Q: Which surface of the target does this nanobody cover? The target is a bacterial methylated-DNA--protein-cysteine methyltransferase.

Target sequence: MVPYFTPKVLRIVAQISSGQTLTYQEVAKLAGKPKAYRAVGNILSKNYDPLIPCHRVIRSDGKIGGYNRGTSKKEQLLREEQRR

Starting nanobody: EVQLVESGGGLVQPGGSLRLSCAASGFTFSSYFMSWVRQAPGKGLEWVATITEDADQKYYVDSVKGRFTISRDNAKKSLYLQMNSLRAEDTAVYYCARGPIGFGSLQGLRRFDHRGQGTLVTVSS

A: It covers two helical stretches, one bearing R11, I12 and Q15 and the other E26, K29 and L30, along with the connecting loop, which includes S17, Q20 and L22. All structures here, and all verdicts on binding, are computed rather than measured.

Q: The first trial is P100E in the binder's CDR3, where proline rests against target Q15 and L22. What happens?

A: It ranks worse than the start, and no reliable pose emerges. A flexible, charged side chain probably substitutes poorly for the compact nonpolar ring.

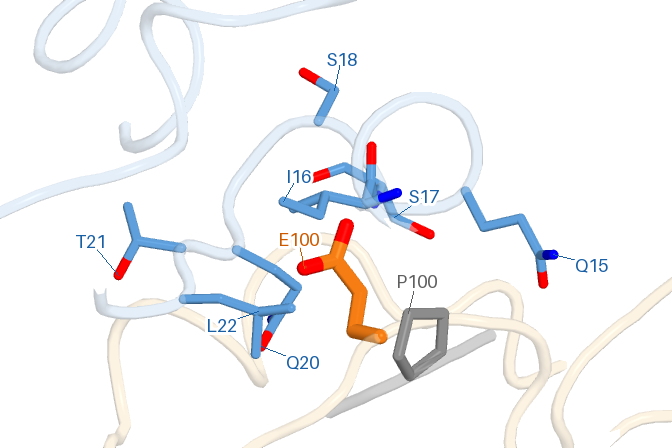
P100E is laid onto the earlier pose, with the old side chain gray, the new one orange and target residues, including Q15 and L22, blue. Throughout, dashed lines are the polar contacts of just the one model drawn; a bond that most other predictions lack is treated as absent in the text.

Q: Next door, binder G99 only grazes target Q15. What about G99R?

A: This is predicted to weaken binding. The variant cannot be placed with confidence, and there may be too little room for arginine.

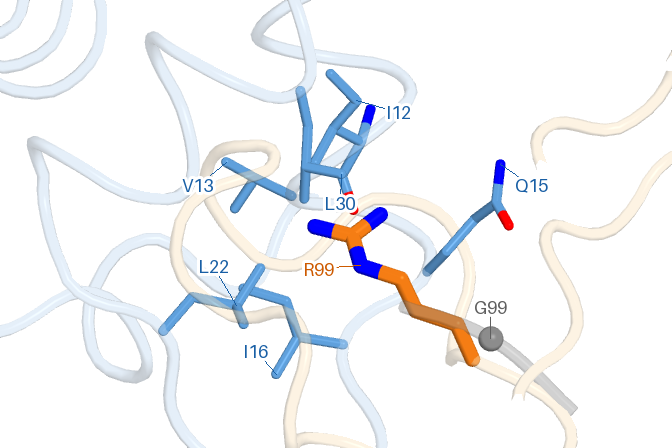
G99R is laid onto the earlier pose near target I12, Q15 and I16.

Q: And G99Y, at that same glycine beside target Q15?

A: It also ranks worse, with an uncertain pose. Tyrosine is uncharged, so bulk or the loss of glycine's backbone freedom is the likelier shared cause.

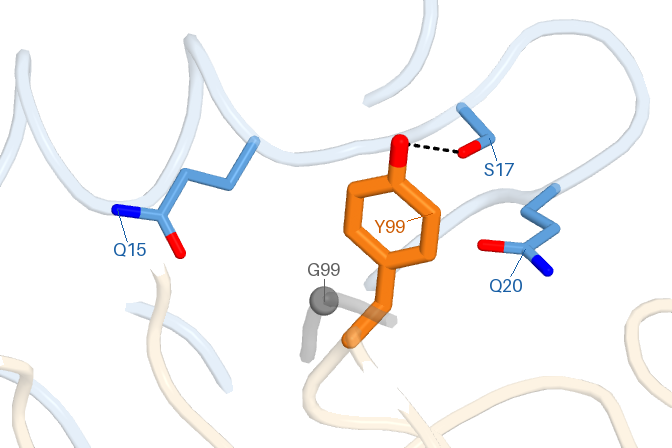
G99Y is shown with target Q15, S17 and Q20.

Q: R110H changes a CDR3 arginine that brushes target Q20 and Q82. Does it matter?

A: The ranking is about level. The pose shifts and histidine has no steady partner, suggesting those light contacts contribute little.

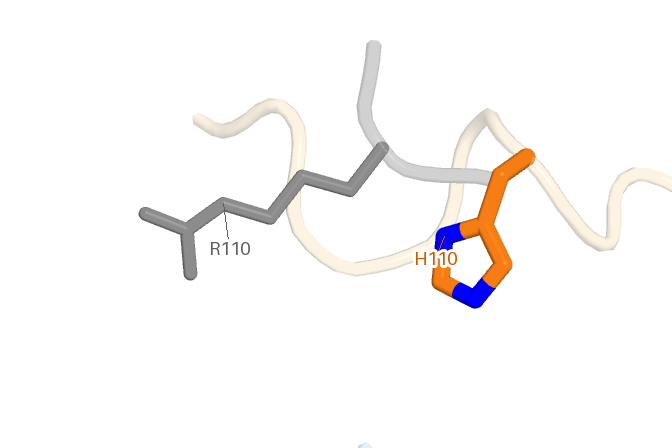
R110H is shown with the old binder laid onto the new pose and no target residue close enough to draw.

Q: What of F112M, where the phenylalanine just reaches target Q20?

A: Predicted binding hardly changes. Methionine makes no lasting target contact, and the ring appears dispensable.

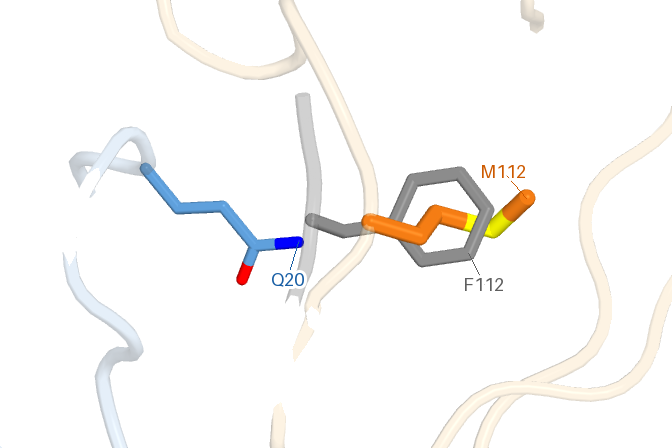
F112M is shown beside target Q20.

Q: In CDR2, Y59 lies against target L30. How does Y59R fare?

A: It ranks about the same. Arginine meets target K29 and L30 and hydrogen-bonds to the K29 backbone. Elsewhere, binder D56 gains a salt bridge to target K8, while binder E53 loses its hydrogen bond to target Q15, so the changes may cancel.

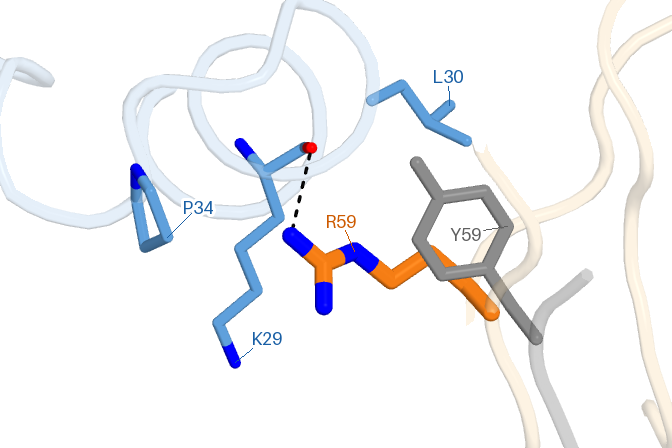
Y59R is shown with target K29, L30 and P34.

Q: And I101L, at a CDR3 residue lightly touching target Q20 and L22?

A: The rank holds, so the start remains the best design so far. Leucine settles against target Q20, but exchanging similar hydrophobic side chains seems to matter little.

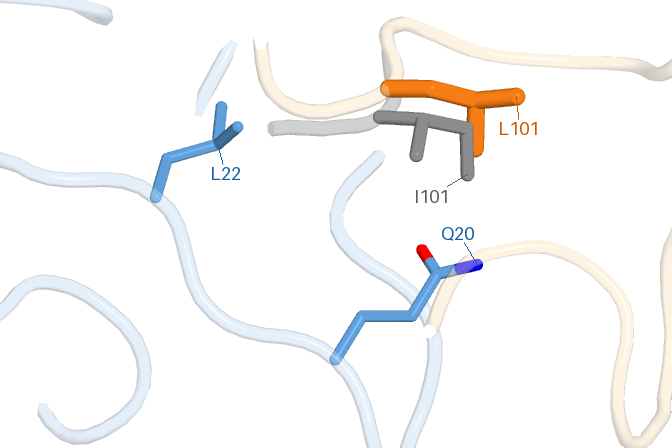
I101L is shown with target Q20 and L22.

Q: D56E lengthens a CDR2 side chain that contacts target M1. What follows?

A: It ranks better and becomes the best design so far. The glutamate has no steady target partner, so the contacts do not explain the gain.

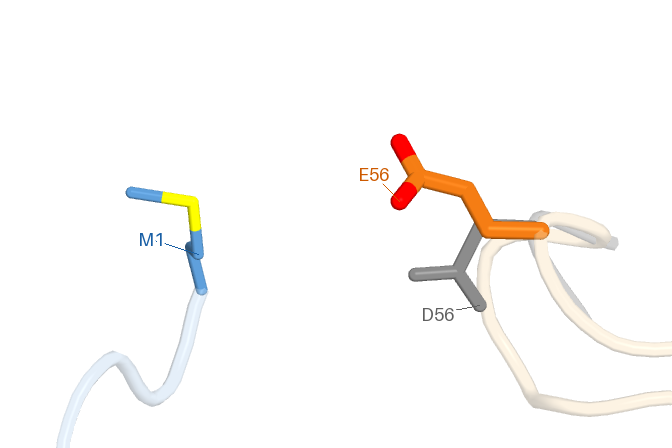
D56E is shown near target M1.

Q: On that background comes S105V+L109K. Binder S105 has no regular target contact, and L109 skims target Q20. What is the result?

A: There is no clear change, and the pair is left behind. Neither new residue holds the target. In a shifted pose, binder F33 gains contact with target Q15 and binder R111 a backbone hydrogen bond to target Q20, perhaps offsetting a bond lost between binder Y59 and the target K29 backbone.

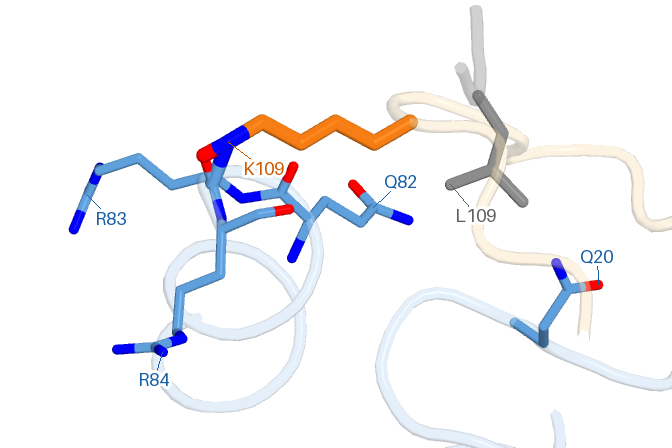
L109K is shown with target Q20, Q82, R83 and R84.

Q: What about G102N, at a CDR3 glycine with no consistent target contact?

A: Binding is predicted to weaken, and the pose is unresolved. Asparagine may fit this part of the loop poorly, though no contact shows why.

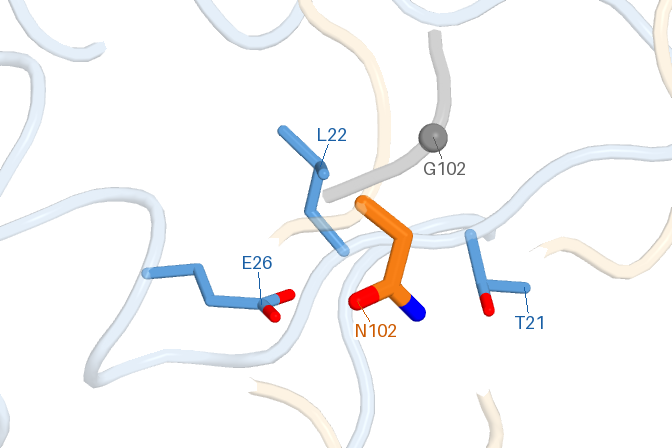
G102N is shown with target T21, L22 and E26.

Q: P100Q replaces the proline, now nestled against target Q15, L22 and L30. How does it rank?

A: Far worse, with no dependable pose. Since neutral glutamine and charged glutamate both lose ground, the proline's shape and rigidity probably matter.

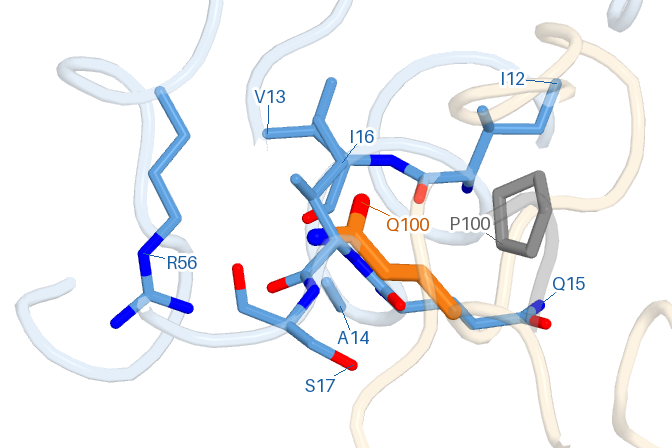
P100Q is laid onto the earlier pose near target I12, Q15 and I16.

Q: In Y32T+G99N, the CDR1 tyrosine leans on target Q15 and the glycine grazes it. What happens?

A: The pair is predicted to weaken binding greatly, and its placement is uncertain. The effects cannot be separated, although every variant replacing binder G99 has ranked worse.

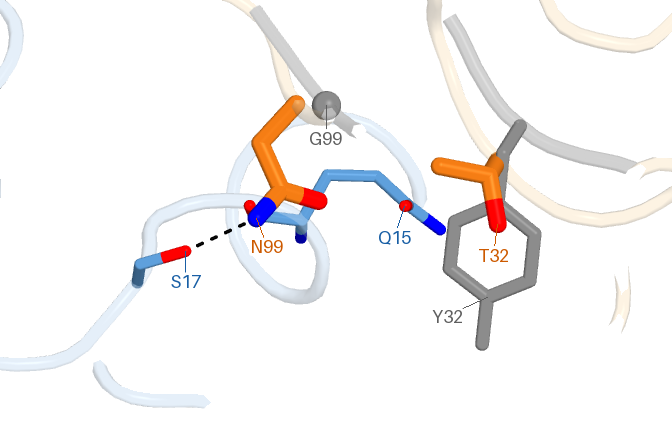
Y32T+G99N is shown with target Q15 and S17.

Q: And I101E+G104I, where the isoleucine brushes target Q20 and the glycine target E26?

A: This ranks far worse, without a trustworthy pose. Either the new charge or the added bulk could disturb CDR3.

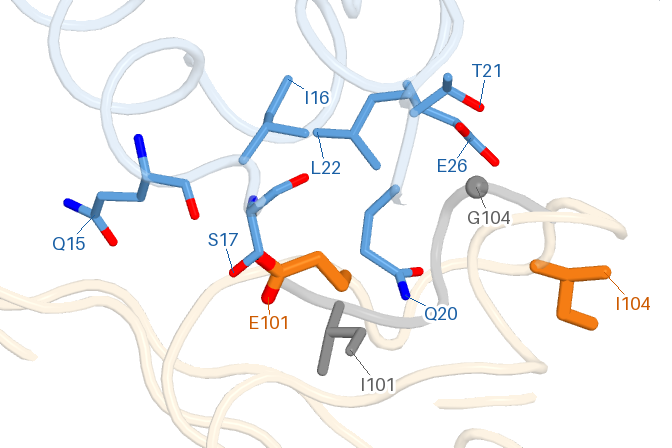
I101E+G104I is shown with target Q20, L22 and E26 among others.

Q: Binder E53 forms a salt bridge with target R11 in the starting design, but has no steady contact in the best design so far. What does E53Q do?

A: It ranks worse and gives no reliable pose. Losing longer-range attraction to target K8 and R11 is one possible reason.

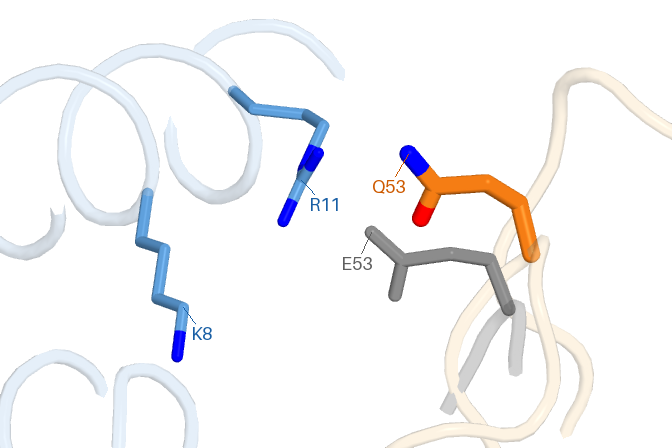
E53Q is shown with target K8 and R11.

Q: In CDR1, F33 sits against target I12 and L30, and its backbone hydrogen-bonds to target Q15. What about F33I?

A: It ranks far better and joins D56E in the best design so far. Isoleucine keeps the backbone bond and touches target I12 and Q15. Binder T52 now reaches target L30, and binder Q57 target G32, so the smaller hydrophobic side chain may let CDR2 settle closer.

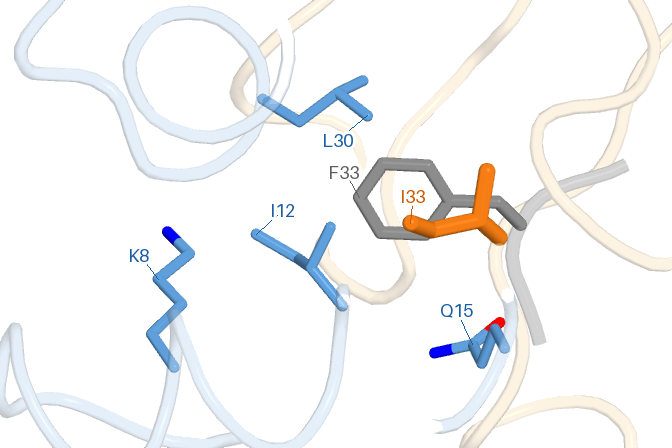
F33I is shown with target K8, I12, Q15 and L30.

Q: Next is Y32W+G102S. The tyrosine lies against target Q15, and the glycine now just reaches target Q20. How does it fare?

A: The pair is predicted to strengthen binding, and both mutations carry forward. Tryptophan stays on target Q15, while serine hydrogen-bonds to target E26. Binder S31 gains a backbone bond to target Q15 and binder P100 meets target I16, though binder I33 loses its packing against Q15 and binder E53 a hydrogen bond to it. Serine may fit where the larger asparagine does not, but neither mutation can take sole credit.

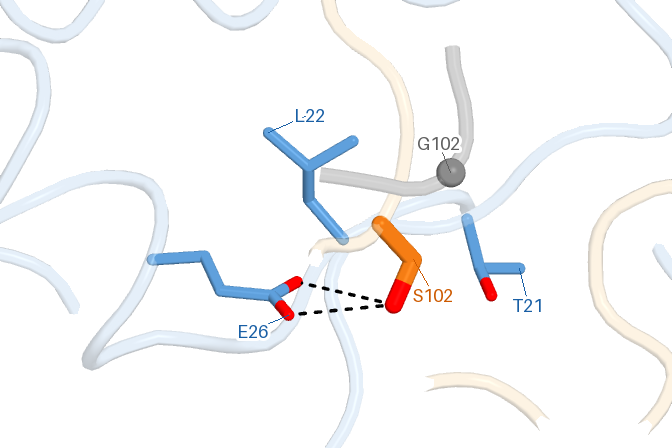
G102S is shown near target T21, L22 and E26, with the old binder laid onto the new pose.

Q: Binder Y59 now contacts target K29 and L30 and hydrogen-bonds to the K29 backbone. What does Y59W do?

A: It ranks worse. Tryptophan keeps the packing but loses the bond, and binder I33, T52 and Q57 lose contact with target I12, L30 and G32, respectively. Tyrosine and arginine can both reach that backbone, whereas the broader ring may push its neighbours away.

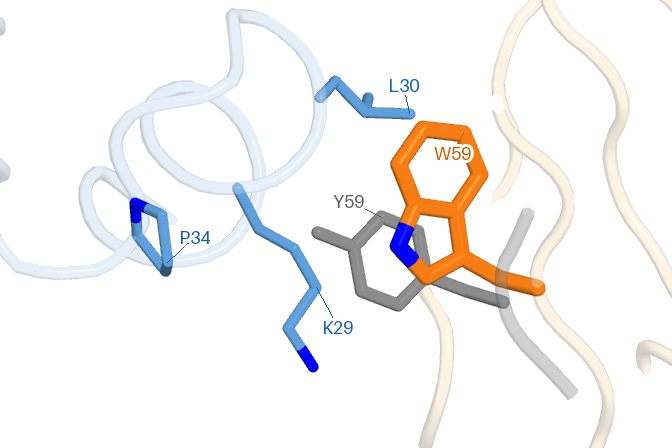
Y59W is shown with target K29, L30 and P34.

Q: What about F103M+G108A? The phenylalanine lies across target E26, K29 and L30, with a backbone bond to E26, while the glycine has no steady partner.

A: Predicted binding is essentially unchanged, and neither is kept. Methionine preserves those contacts, alanine grazes target Q20 and T21, and binder D54 meets target M1. An aromatic ring seems unnecessary here.

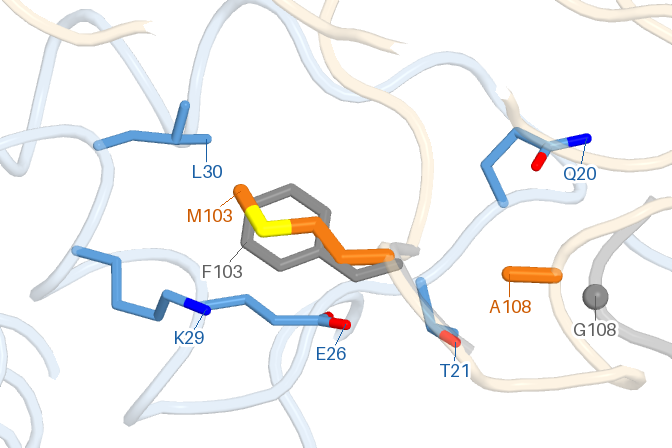
F103M+G108A is shown with target Q20, T21, E26, K29 and L30.

Q: And S31V, where the serine's backbone hydrogen-bonds to target Q15?

A: It ties with the best design so far, or nearly so, and serine stays. Valine makes the same bond, which probably depends little on the side chain.

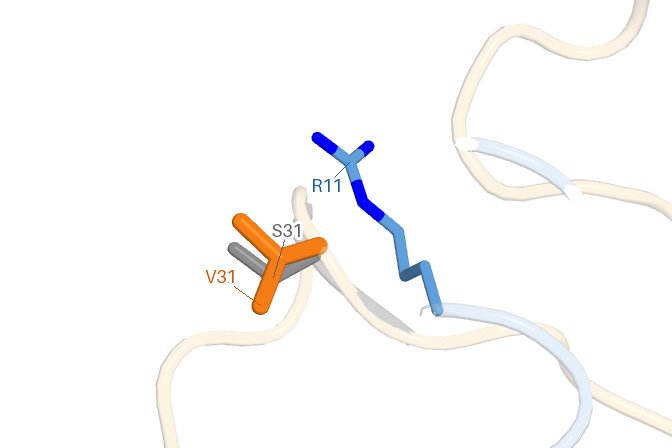
S31V is shown near target R11.

Q: Which design ranks best overall?

A: The one carrying Y32W+F33I+D56E+G102S. It ranks far better than the start, and its interface is predicted with moderate confidence.

Final nanobody: EVQLVESGGGLVQPGGSLRLSCAASGFTFSSWIMSWVRQAPGKGLEWVATITEDAEQKYYVDSVKGRFTISRDNAKKSLYLQMNSLRAEDTAVYYCARGPISFGSLQGLRRFDHRGQGTLVTVSS

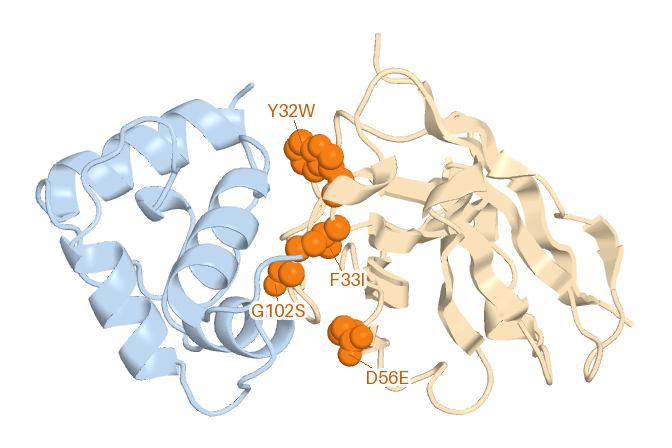
The final complex shows the target in pale blue and the binder in pale orange, with side chains that differ from the start as orange spheres.

Q: What does this target want from a binder?

A: The predictions favor compact nonpolar packing surrounded by hydrogen bonds. On the binder, that means isoleucine at 33 against target I12, proline at 100 against target Q15, I16 and L22, and phenylalanine or methionine at 103 across target E26, K29 and L30. Position 59 suits a side chain, such as tyrosine, that can bond to the target K29 backbone, while binder T52 and Q57 help cover target L30.

Tryptophan at 32 and serine at 102 are favored as a pair, facing target Q15 and E26. Glutamate is preferred at 53 and 56, though direct contacts do not explain why. The binder's backbone supplies further hydrogen bonds at 31, 33, 103 and 111.

The predictions disfavor replacing binder G99, long polar side chains at 100, asparagine at 102, tryptophan at 59, glutamine at 53 and the combination I101E+G104I.